# Tuning a nanobody against a chalcone isomerase domain protein

The starting design is a 118-residue nanobody that meets its target through two binding loops, CDR2 and CDR3. The target is a chalcone isomerase domain-containing protein from Gammaproteobacteria. Every structure and binding outcome here comes from computation, not experiment.

Target sequence: MLSRVLLCLSLLATSMAYASIAQQLIPGARAVGDSPTLTYLFWDIYQATLYAPNGQFDSSRPFILKLHYLRDLEGKEIAKRSIEEIKKQGFKNEAKLSNWLNEMREIFPDVTNGTELYGQRTEQGSSLFFNGNTLIGQIDDPLFTKYFFAIWLSENTSEPAMRKALLNIN

Starting nanobody: QVQLVESGGGLVQAGGSLRLSCAASGSTFSADGMGWYRQAPGKQRDFLAVIVDDGRTGYADSVKGRFTISRDNAKNTAYLQMNSLKVEDTAVYYCAAILIREFFTEYWGQGTQVTVSS

The predicted pose of the binder on its target:
Amino acid sequence: MLSRVLLCLSLLATSMAYASIAQQLIPGARAVGDSPTLTYLFWDIYQATLYAPNGQFDSSRPFILKLHYLRDLEGKEIAKRSIEEIKKQGFKNEAKLSNWLNEMREIFPDVTNGTELYGQRTEQGSSLFFNGNTLIGQIDDPLFTKYFFAIWLSENTSEPAMRKALLNIN
Amino acid sequence: QVQLVESGGGLVQAGGSLRLSCAASGSTFSADGMGWYRQAPGKQRDFLAVIVDDGRTGYADSVKGRFTISRDNAKNTAYLQMNSLKVEDTAVYYCAAILIREFFTEYWGQGTQVTVSS
């Protein structure tokens, strides 16, 4: 009894000490591809990394997109740009777009150099958002989840080289 | 709220020079970058030059060696020195201010006409 309890506590402590935020959120999470940087003119904006179970991406299963910001950006402007990019993915319902903008403005913080934001697709198709290891918000509409992550991951992305690097494809 | 006003355009013979100015009013001088663009009739707006607050510059290949961007932070003003002008440089020239914190939002001036005659 005592030796089994001690072994379980030892394994849990070891796992907790070394687990990344991605692995804490999705057991077995690994990077799918590279960690490309979004750049505009002279400025690197953020580095992105996609995590999935066993490093294998399936858009209908859980995954995590990590953004490591390299610049100070206003959260309300991140939300506004996200809506602009969602529209580019072909979504046209203005009532949903307006509601999603308001929800993202409530969730997205101002960021600085070194801020790490995580977006997780859940098994149920919800979007969870984390600042570091802190849950900062959630959007349950599966259409939001589809079109939000399509910003980086669809063939219609504004950044095809970033998509290919994230997904480890040629 | 933010206004950029270009000046210094006009008619010039090929081989000549012009100096454009872009004066910012309001709070735009906190801009992280200032740039110059041009648009010929029926064409898309083309990037020409950019200068950032630490003095680094970038140029389109079509104008390297002929155009020089500079800024005077105390006067809240950017400049474009244009030398060795060609007929194909004829366009409306626009100034832009770039704000990083607003996710690289660009504020635009009204434009100034530059016409290069042969």
């Amino acid at each position: 009894m005592l030796s089994r309890v001690l072994l379980c506590l030892s394994l849990l402590a070891t796992s907790m000490a070394y687990a990344s935020i991605a692995q804490q959120l999705i057991p077995g999470a690994r990077a799918v591809g590279d960690s490309p940087t979004l750049t505009y003119l002279f400025w690197d904006i953020y580095q992105a990394t996609l995590y999935a179970p066993n490093g294998q991406f399936d858009s209908s299963r859980p995954f995590i997109l990590k953004l490591h910001y390299l610049r100070d950006l206003e959260g309300k402007e991140i939300a506004k740009r996200s809506i602009e990019e969602i529209k580019k993915q072909g979504f046209k319902n203005e009532a949903k777009l307006s509601n999603w903008l308001n929800e993202m403005r409530e969730i997205f913080p101002d960021v600085t150099n070194g801020t790490e934001l995580y977006g997780q697709r859940t098994e149920q198709g919800s979007s969870l958002f984390f600042n570091g290891n802190t849950l900062i918000g959630q959007i349950d509409d599966p259409l939001f989840t589809k079109y939000f992550f399509a910003i980086w991951l669809s063939e219609n992305t504004s950044e095809p080289a970033m998509r290919k690097a994230l997904l480890n494809i040629n | 709220q933010v206004q950029l006003v270009e000046s210094g355009g006009g008619l010039v013979q090929a081989g000549g020079s012009l100096r454009l100015s872009c004066a910012a009013s309001g709070s735009t001088f906190s801009a992280d970058g200032m740039g110059w663009y041009r648009q010929a009739p029926g064409k898309q707006r083309d990037f020409l030059a950019v200068i950032v607050d630490d003095g680094r510059t970038g140029y389109a290949d079509s104008v390297k060696g002929r155009f020089t961007i500079s800024r005077d932070n105390a006067k809240n003003t950017a400049y474009l020195q244009m030398n060795s002008l060609k007929v194909e440089d004829t366009a409306v020239y626009y100034c832009a201010a770039i704000l990083i914190r607003e996710f690289f939002t660009e504020y635009w001036g009204q434009g100034t006409q530059v016409t290069v005659s042969s």

Residues are numbered sequentially along each chain, not by an antibody scheme. The nanobody's Val50 and Val52 rest on target Phe42, while its Val52, Ile98, Ile100 and Phe104 gather around Trp43 in the same target loop. Nearby, binder Arg101 pairs its backbone with that of target Glu74, and binder Phe103 lies against a target helix bearing Glu77 and Arg81.

## 1. D32Q+I98M

D32Q+I98M leaves predicted affinity about the same. Met98 keeps isoleucine's contact with target Trp43 and also reaches Tyr40, but Gln32 loses a faint touch on Trp43, and binder Ile100 leaves target Arg71. The changes may offset each other, and neither is kept.

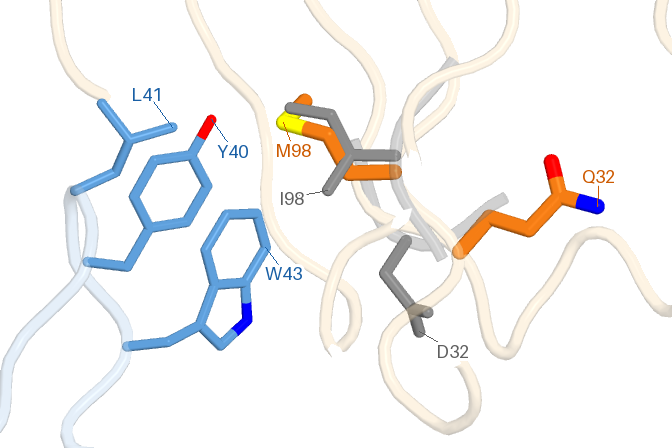
I98M and D32Q near target Tyr40, Leu41 and Trp43, with old side chains gray, new ones orange and target residues blue. These views use one predicted model apiece and draw its polar contacts as dashes; the text counts only contacts that most of the models share.

## 2. V52A

V52A is predicted to boost binding. Alanine touches target Phe42 and Trp43 just as valine does, so the contacts do not explain the gain, though a smaller side chain may fit more easily beside the rings. This becomes the best design so far.

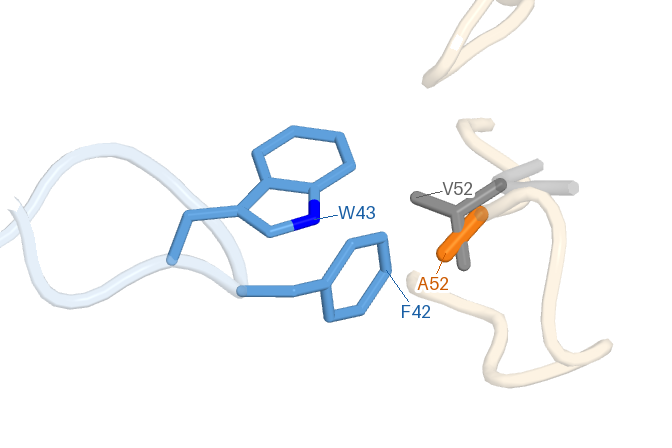
V52A beside target Phe42 and Trp43.

## 3. F104Q

The calculation is indifferent to F104Q. Phenylalanine touches target Tyr40, Trp43 and Ile45, whereas glutamine keeps only Tyr40. Binder Asp32 and Ile100 pick up Trp43 and Ile45 respectively, which may compensate. The ring looks dispensable, but the mutation is not carried forward.

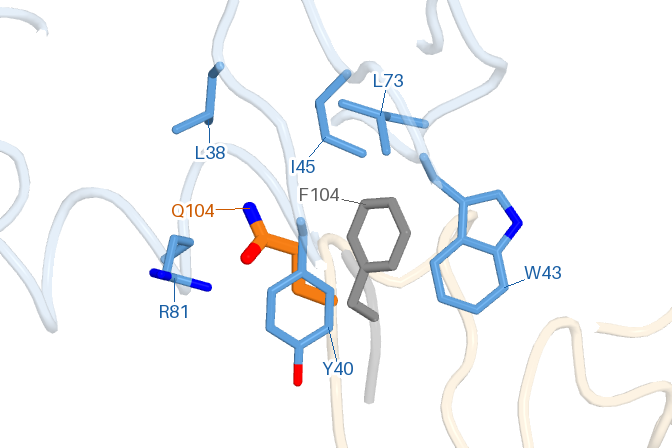
F104Q among target residues including Tyr40, Trp43 and Ile45.

## 4. G58I+F103Y

G58I+F103Y brings a predicted gain. Glycine only grazes target Phe42, while isoleucine gives that ring a hydrophobic side chain to lean on. Tyr103 retains phenylalanine's contacts with target Leu73, Glu77, Ile78 and Arg81, and binder Ala52 loses target Trp43. The new packing is a plausible cause, but neither mutation is tested alone. Both are kept.

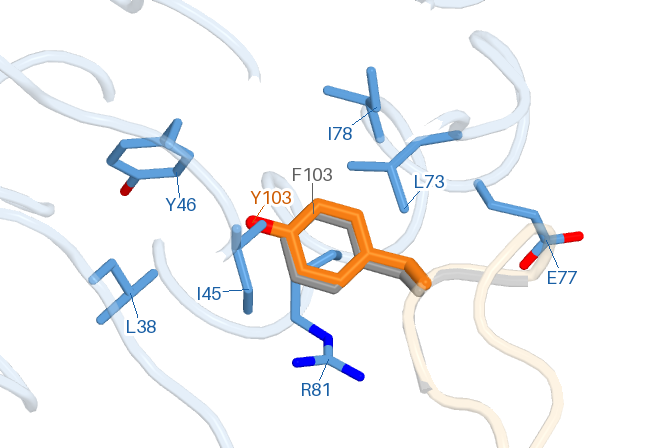
F103Y with target Leu73, Glu77, Ile78, Arg81 and their neighbors.

## 5. I100V

With I100V, predicted affinity holds steady. Valine is one carbon smaller but similarly branched, and it still reaches target Trp43 and Arg71, which may be why the swap is tolerated. Ile100 stays.

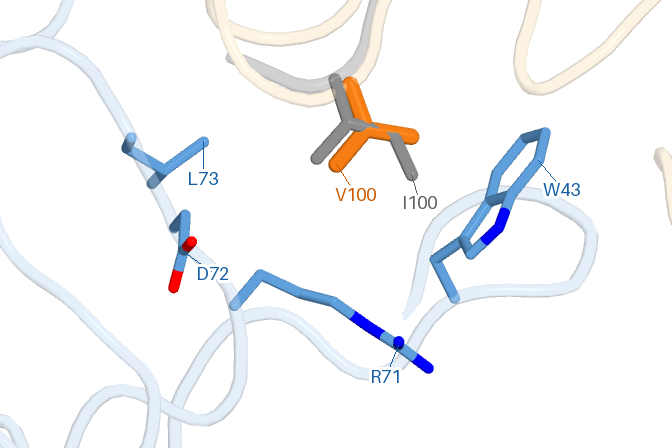
I100V near target Trp43, Arg71, Asp72 and Leu73.

## 6. G33A+F104S+E106K

G33A+F104S+E106K is favored by the calculation. Position 104 changes partners: phenylalanine lies on target Tyr40, Trp43 and Ile45, but serine hydrogen-bonds to Glu77 and rests against Lys80 and Arg81 on the target helix. A small polar residue plausibly suits that charged surface.

Meanwhile, binder Ile100 takes over target Tyr40 and Ile45, and Ala33 firms up glycine's slight contact with target Trp43. Lys106 gives up glutamate's hydrogen bond to target Tyr40, and binder Tyr103 leaves target Glu77 and Ile78. No single mutation can claim the credit, and all three join the best design so far.

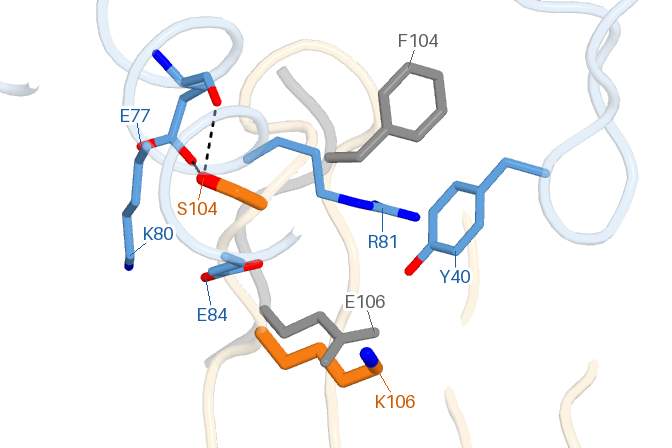
F104S and E106K near target Tyr40, Glu77, Lys80 and Arg81, with the old binder overlaid on the new pose.

## 7. E102S+Y103M

Predicted affinity falls sharply with E102S+Y103M. Ser102 removes a negative charge near target Glu74 and Glu77, and Met103 keeps tyrosine's packing against target Tyr40, Ile45 and Leu73. However, binder Ser104 loses its hydrogen bonds to target Glu77, a cost that new bonds elsewhere apparently fail to repay. The pair is dropped.

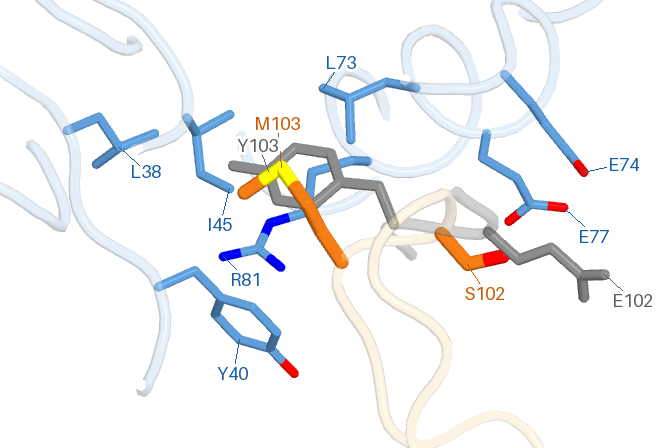
Y103M and E102S among target residues including Tyr40, Glu74, Glu77 and Arg81.

## 8. F29T+A31P+D53S

F29T+A31P+D53S is computed to be neutral. None of these positions makes a lasting contact with the target before or after, which probably explains the result. The best design so far is unchanged.

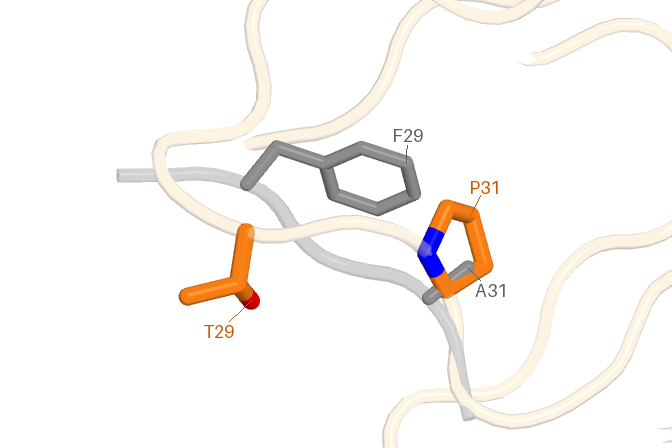
F29T and A31P, with no target residue close enough to draw.

## 9. I58K+I100L

I58K+I100L gives a predicted loss. Lys58 stays on target Phe42 but exchanges packing against Leu41 for a hydrogen bond to its backbone. Leu100 holds target Trp43 and Arg71 while losing Tyr40 and Ile45. Leucine branches farther from the backbone than isoleucine or valine, so shape may matter here, although either mutation could be responsible. Neither is kept.

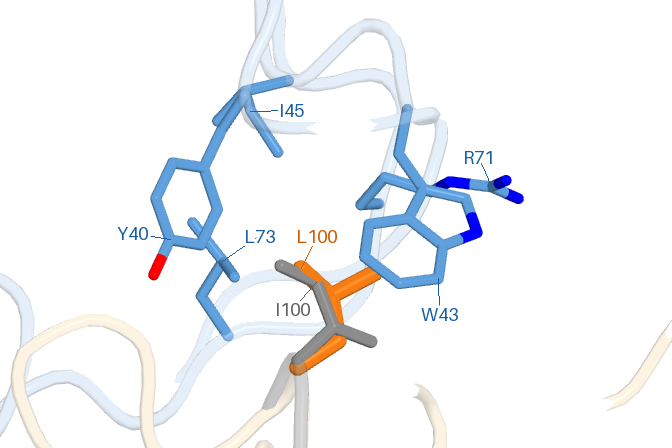
I100L with target Tyr40, Trp43, Ile45, Arg71 and Leu73.

## 10. T57S+I58A+I98Y

The calculation disfavors T57S+I58A+I98Y. Ala58 still meets target Phe42 but no longer reaches Leu41, and the bulkier Tyr98 sits on target Leu41 instead of Trp43. Position 57 remains peripheral, while binder Thr105 loses a hydrogen bond to target Lys80. A poorer fit around the aromatic loop is a reasonable reading, and the design is set aside.

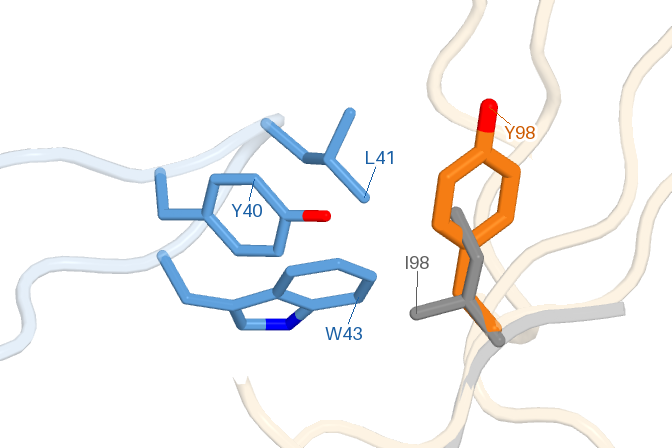
I98Y near target Tyr40, Leu41 and Trp43.

## 11. T57M+Y103E+T105R

T57M+Y103E+T105R is predicted to diminish binding. Thr105 hydrogen-bonds to target Glu77 and Lys80, whereas arginine loses those bonds and places a positive charge beside that lysine. Glu103 gives up tyrosine's contacts with target Tyr40 and Ile45 and lies against the acidic Glu77. Either charge mismatch could contribute, while position 57 still only brushes target Phe42. All three are discarded.

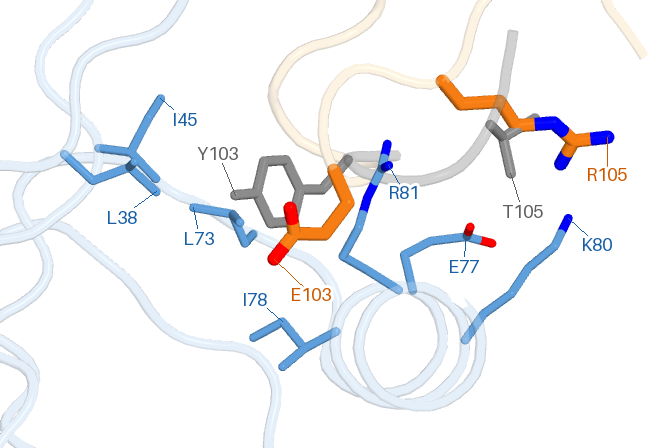
Y103E and T105R near target residues including Leu73, Glu77, Lys80 and Arg81.

## 12. I98V+E102R+S104L

I98V+E102R+S104L is computed to be unfavorable. Arg102 turns a like-charge pairing with target Glu74 into a salt bridge. Yet Leu104 abandons serine's hydrogen bonds to target Glu77 for Tyr40 and Ile45, which binder Ile100 then loses, and the shorter Val98 comes off target Trp43. These losses seem to outweigh the salt bridge, and nothing is carried forward.

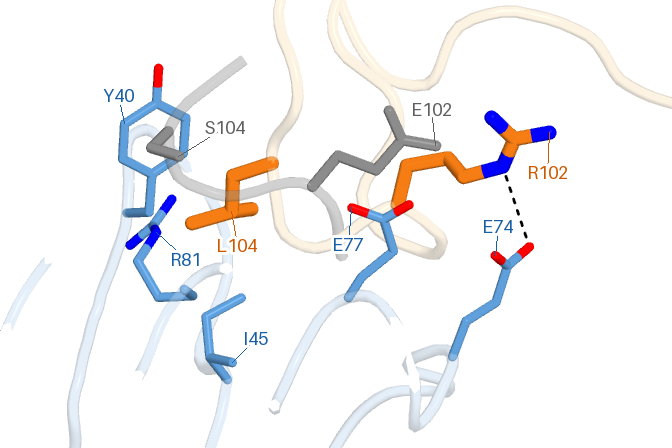
S104L and E102R near target Tyr40, Ile45, Glu74 and Glu77, with the old binder overlaid on the new pose.

## 13. I98N

I98N alone produces a large predicted loss. Asparagine hydrogen-bonds to target Tyr40 and touches Leu41, but lacks isoleucine's contact with Trp43. The effect spreads, as binder Ile58, Ile100 and Tyr103 lose target Leu41, Tyr40 and Ile45 respectively. Since methionine is tolerated in design 1, where it still touches Trp43, hydrophobic contact with that ring may support the surrounding interface. Ile98 stays.

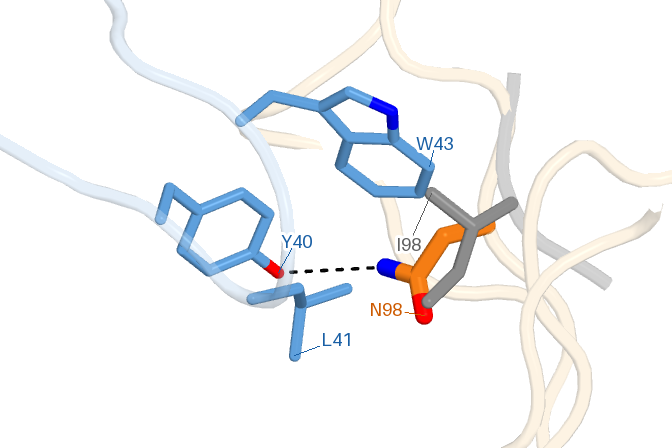
I98N beside target Tyr40, Leu41 and Trp43.

## 14. A33S+R56K+I100H

A33S+R56K+I100H is strongly disfavored by the calculation. Ile100 spans target Tyr40, Trp43, Ile45 and Arg71, but the more polar histidine finds no stable partner. Lys56 loses arginine's hydrogen bond to the backbone of target Phe42, while Ser33 remains on target Trp43. The vacated hydrophobic patch is the likeliest cause, though it is not isolated. The design is dropped.

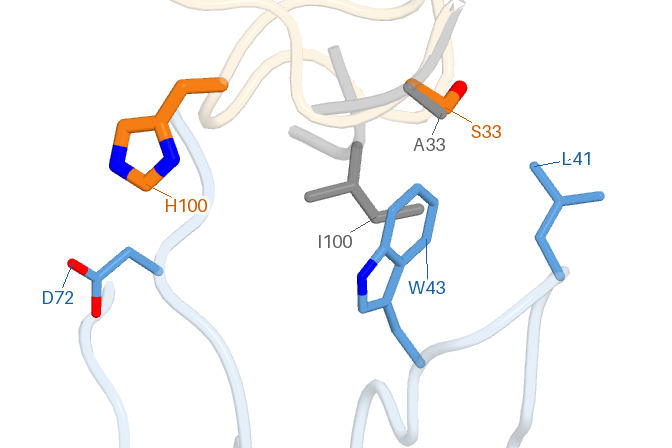
I100H and A33S near target Leu41, Trp43 and Asp72, with the old binder overlaid on the new pose.

## 15. A31P

A31P makes no appreciable difference to predicted binding. Neither alanine nor proline engages the target, consistent with design 8, and the mutation is not kept.

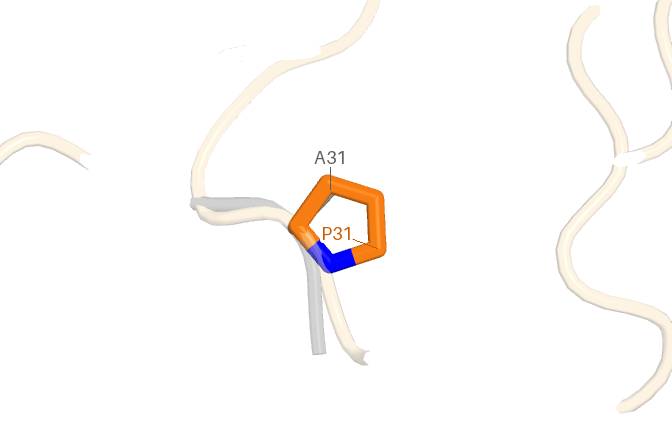
A31P, with no target residue near enough to show.

## 16. R56L+I98M+R101L

R56L+I98M+R101L is predicted to diminish binding greatly. Leu101 loses arginine's salt bridge to target Asp72 and its backbone hydrogen bond with Glu74. Leu56 touches target Phe42 but no longer bonds to its backbone, and Met98 this time moves from target Trp43 to Leu41. Removing two polar anchors probably matters, though the shift at 98 may too. None is kept.

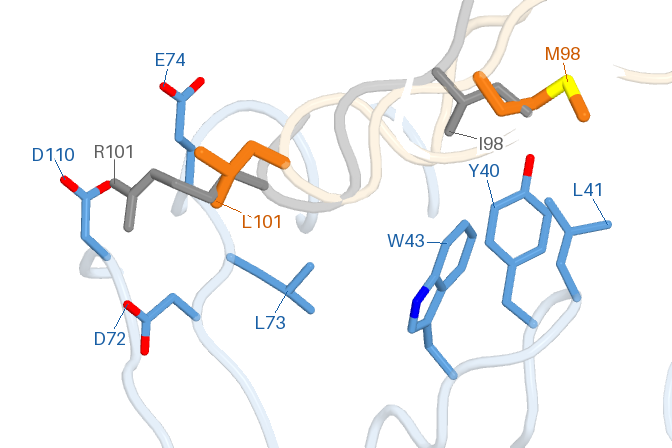
R101L and I98M among target residues including Leu41, Trp43, Asp72 and Glu74.

## 17. E102R+Y103K+S104F

With E102R+Y103K+S104F, predicted affinity falls steeply. Arg102 forms a salt bridge with target Asp110 and takes over binder Arg101's backbone bond to target Glu74, suggesting that the loop slips by one residue. Lys103 touches only target Glu77, losing tyrosine's broad packing, and Phe104 trades serine's hydrogen bonds for target Ile45 and Leu73. The best design so far stands.

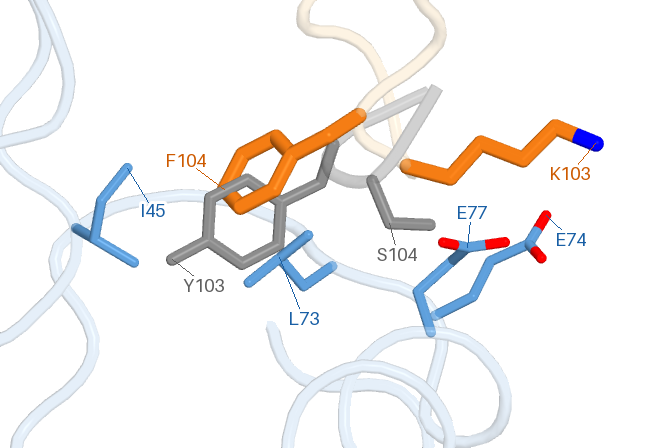
S104F and Y103K near target Ile45, Leu73, Glu74 and Glu77, with the old binder overlaid on the new pose.

## What this target wants from a binder

The best design overall is design 6, which carries G33A+V52A+G58I+F103Y+F104S+E106K. It shows a large predicted gain over the start, and its interface is modelled with confidence.

Final nanobody: QVQLVESGGGLVQAGGSLRLSCAASGSTFSADAMGWYRQAPGKQRDFLAVIADDGRTIYADSVKGRFTISRDNAKNTAYLQMNSLKVEDTAVYYCAAILIREYSTKYWGQGTQVTVSS

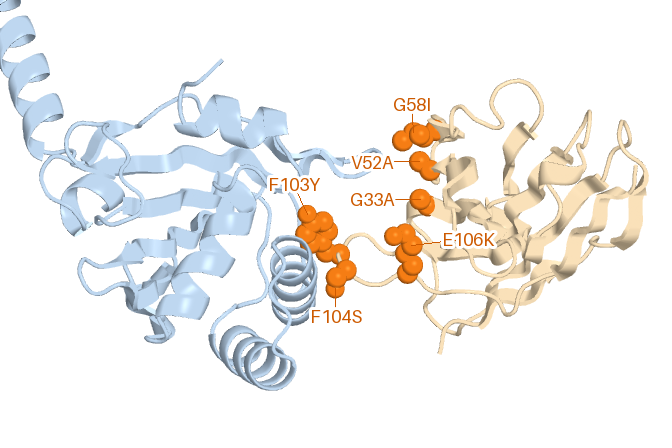
The final complex, with the target pale blue, the binder pale orange and side chains that differ from the start as orange spheres.

The predictions favor hydrophobic cover for the target's stretch from Tyr40 to Ile45. The binder supplies it with isoleucines at 58, 98 and 100, an aromatic ring at 103, and small alanines at 33 and 52. Single mutations support a small residue at 52 and a nonpolar one at 98, and show valine tolerated at 100 in an earlier design. The other preferences are inferred from combinations.

On the target's charged surface, the predictions favor polar partners: binder Arg101 against target Asp72 and Glu74, and the small hydroxyl-bearing Ser104 and Thr105 against target Glu77 and Lys80. Binder Arg56 adds a hydrogen bond to the aromatic loop's backbone.

The calculation disfavors designs with polar residues at binder positions 98 or 100, no ring at 103, leucines replacing the two arginines, or bulky residues that break the bonds from 104 and 105 to the helix. Relieving the like-charge pairing at 102 does not rescue any design that disrupts its neighbors, and the changes tried at 29, 31 and 53 leave predicted binding about where it is.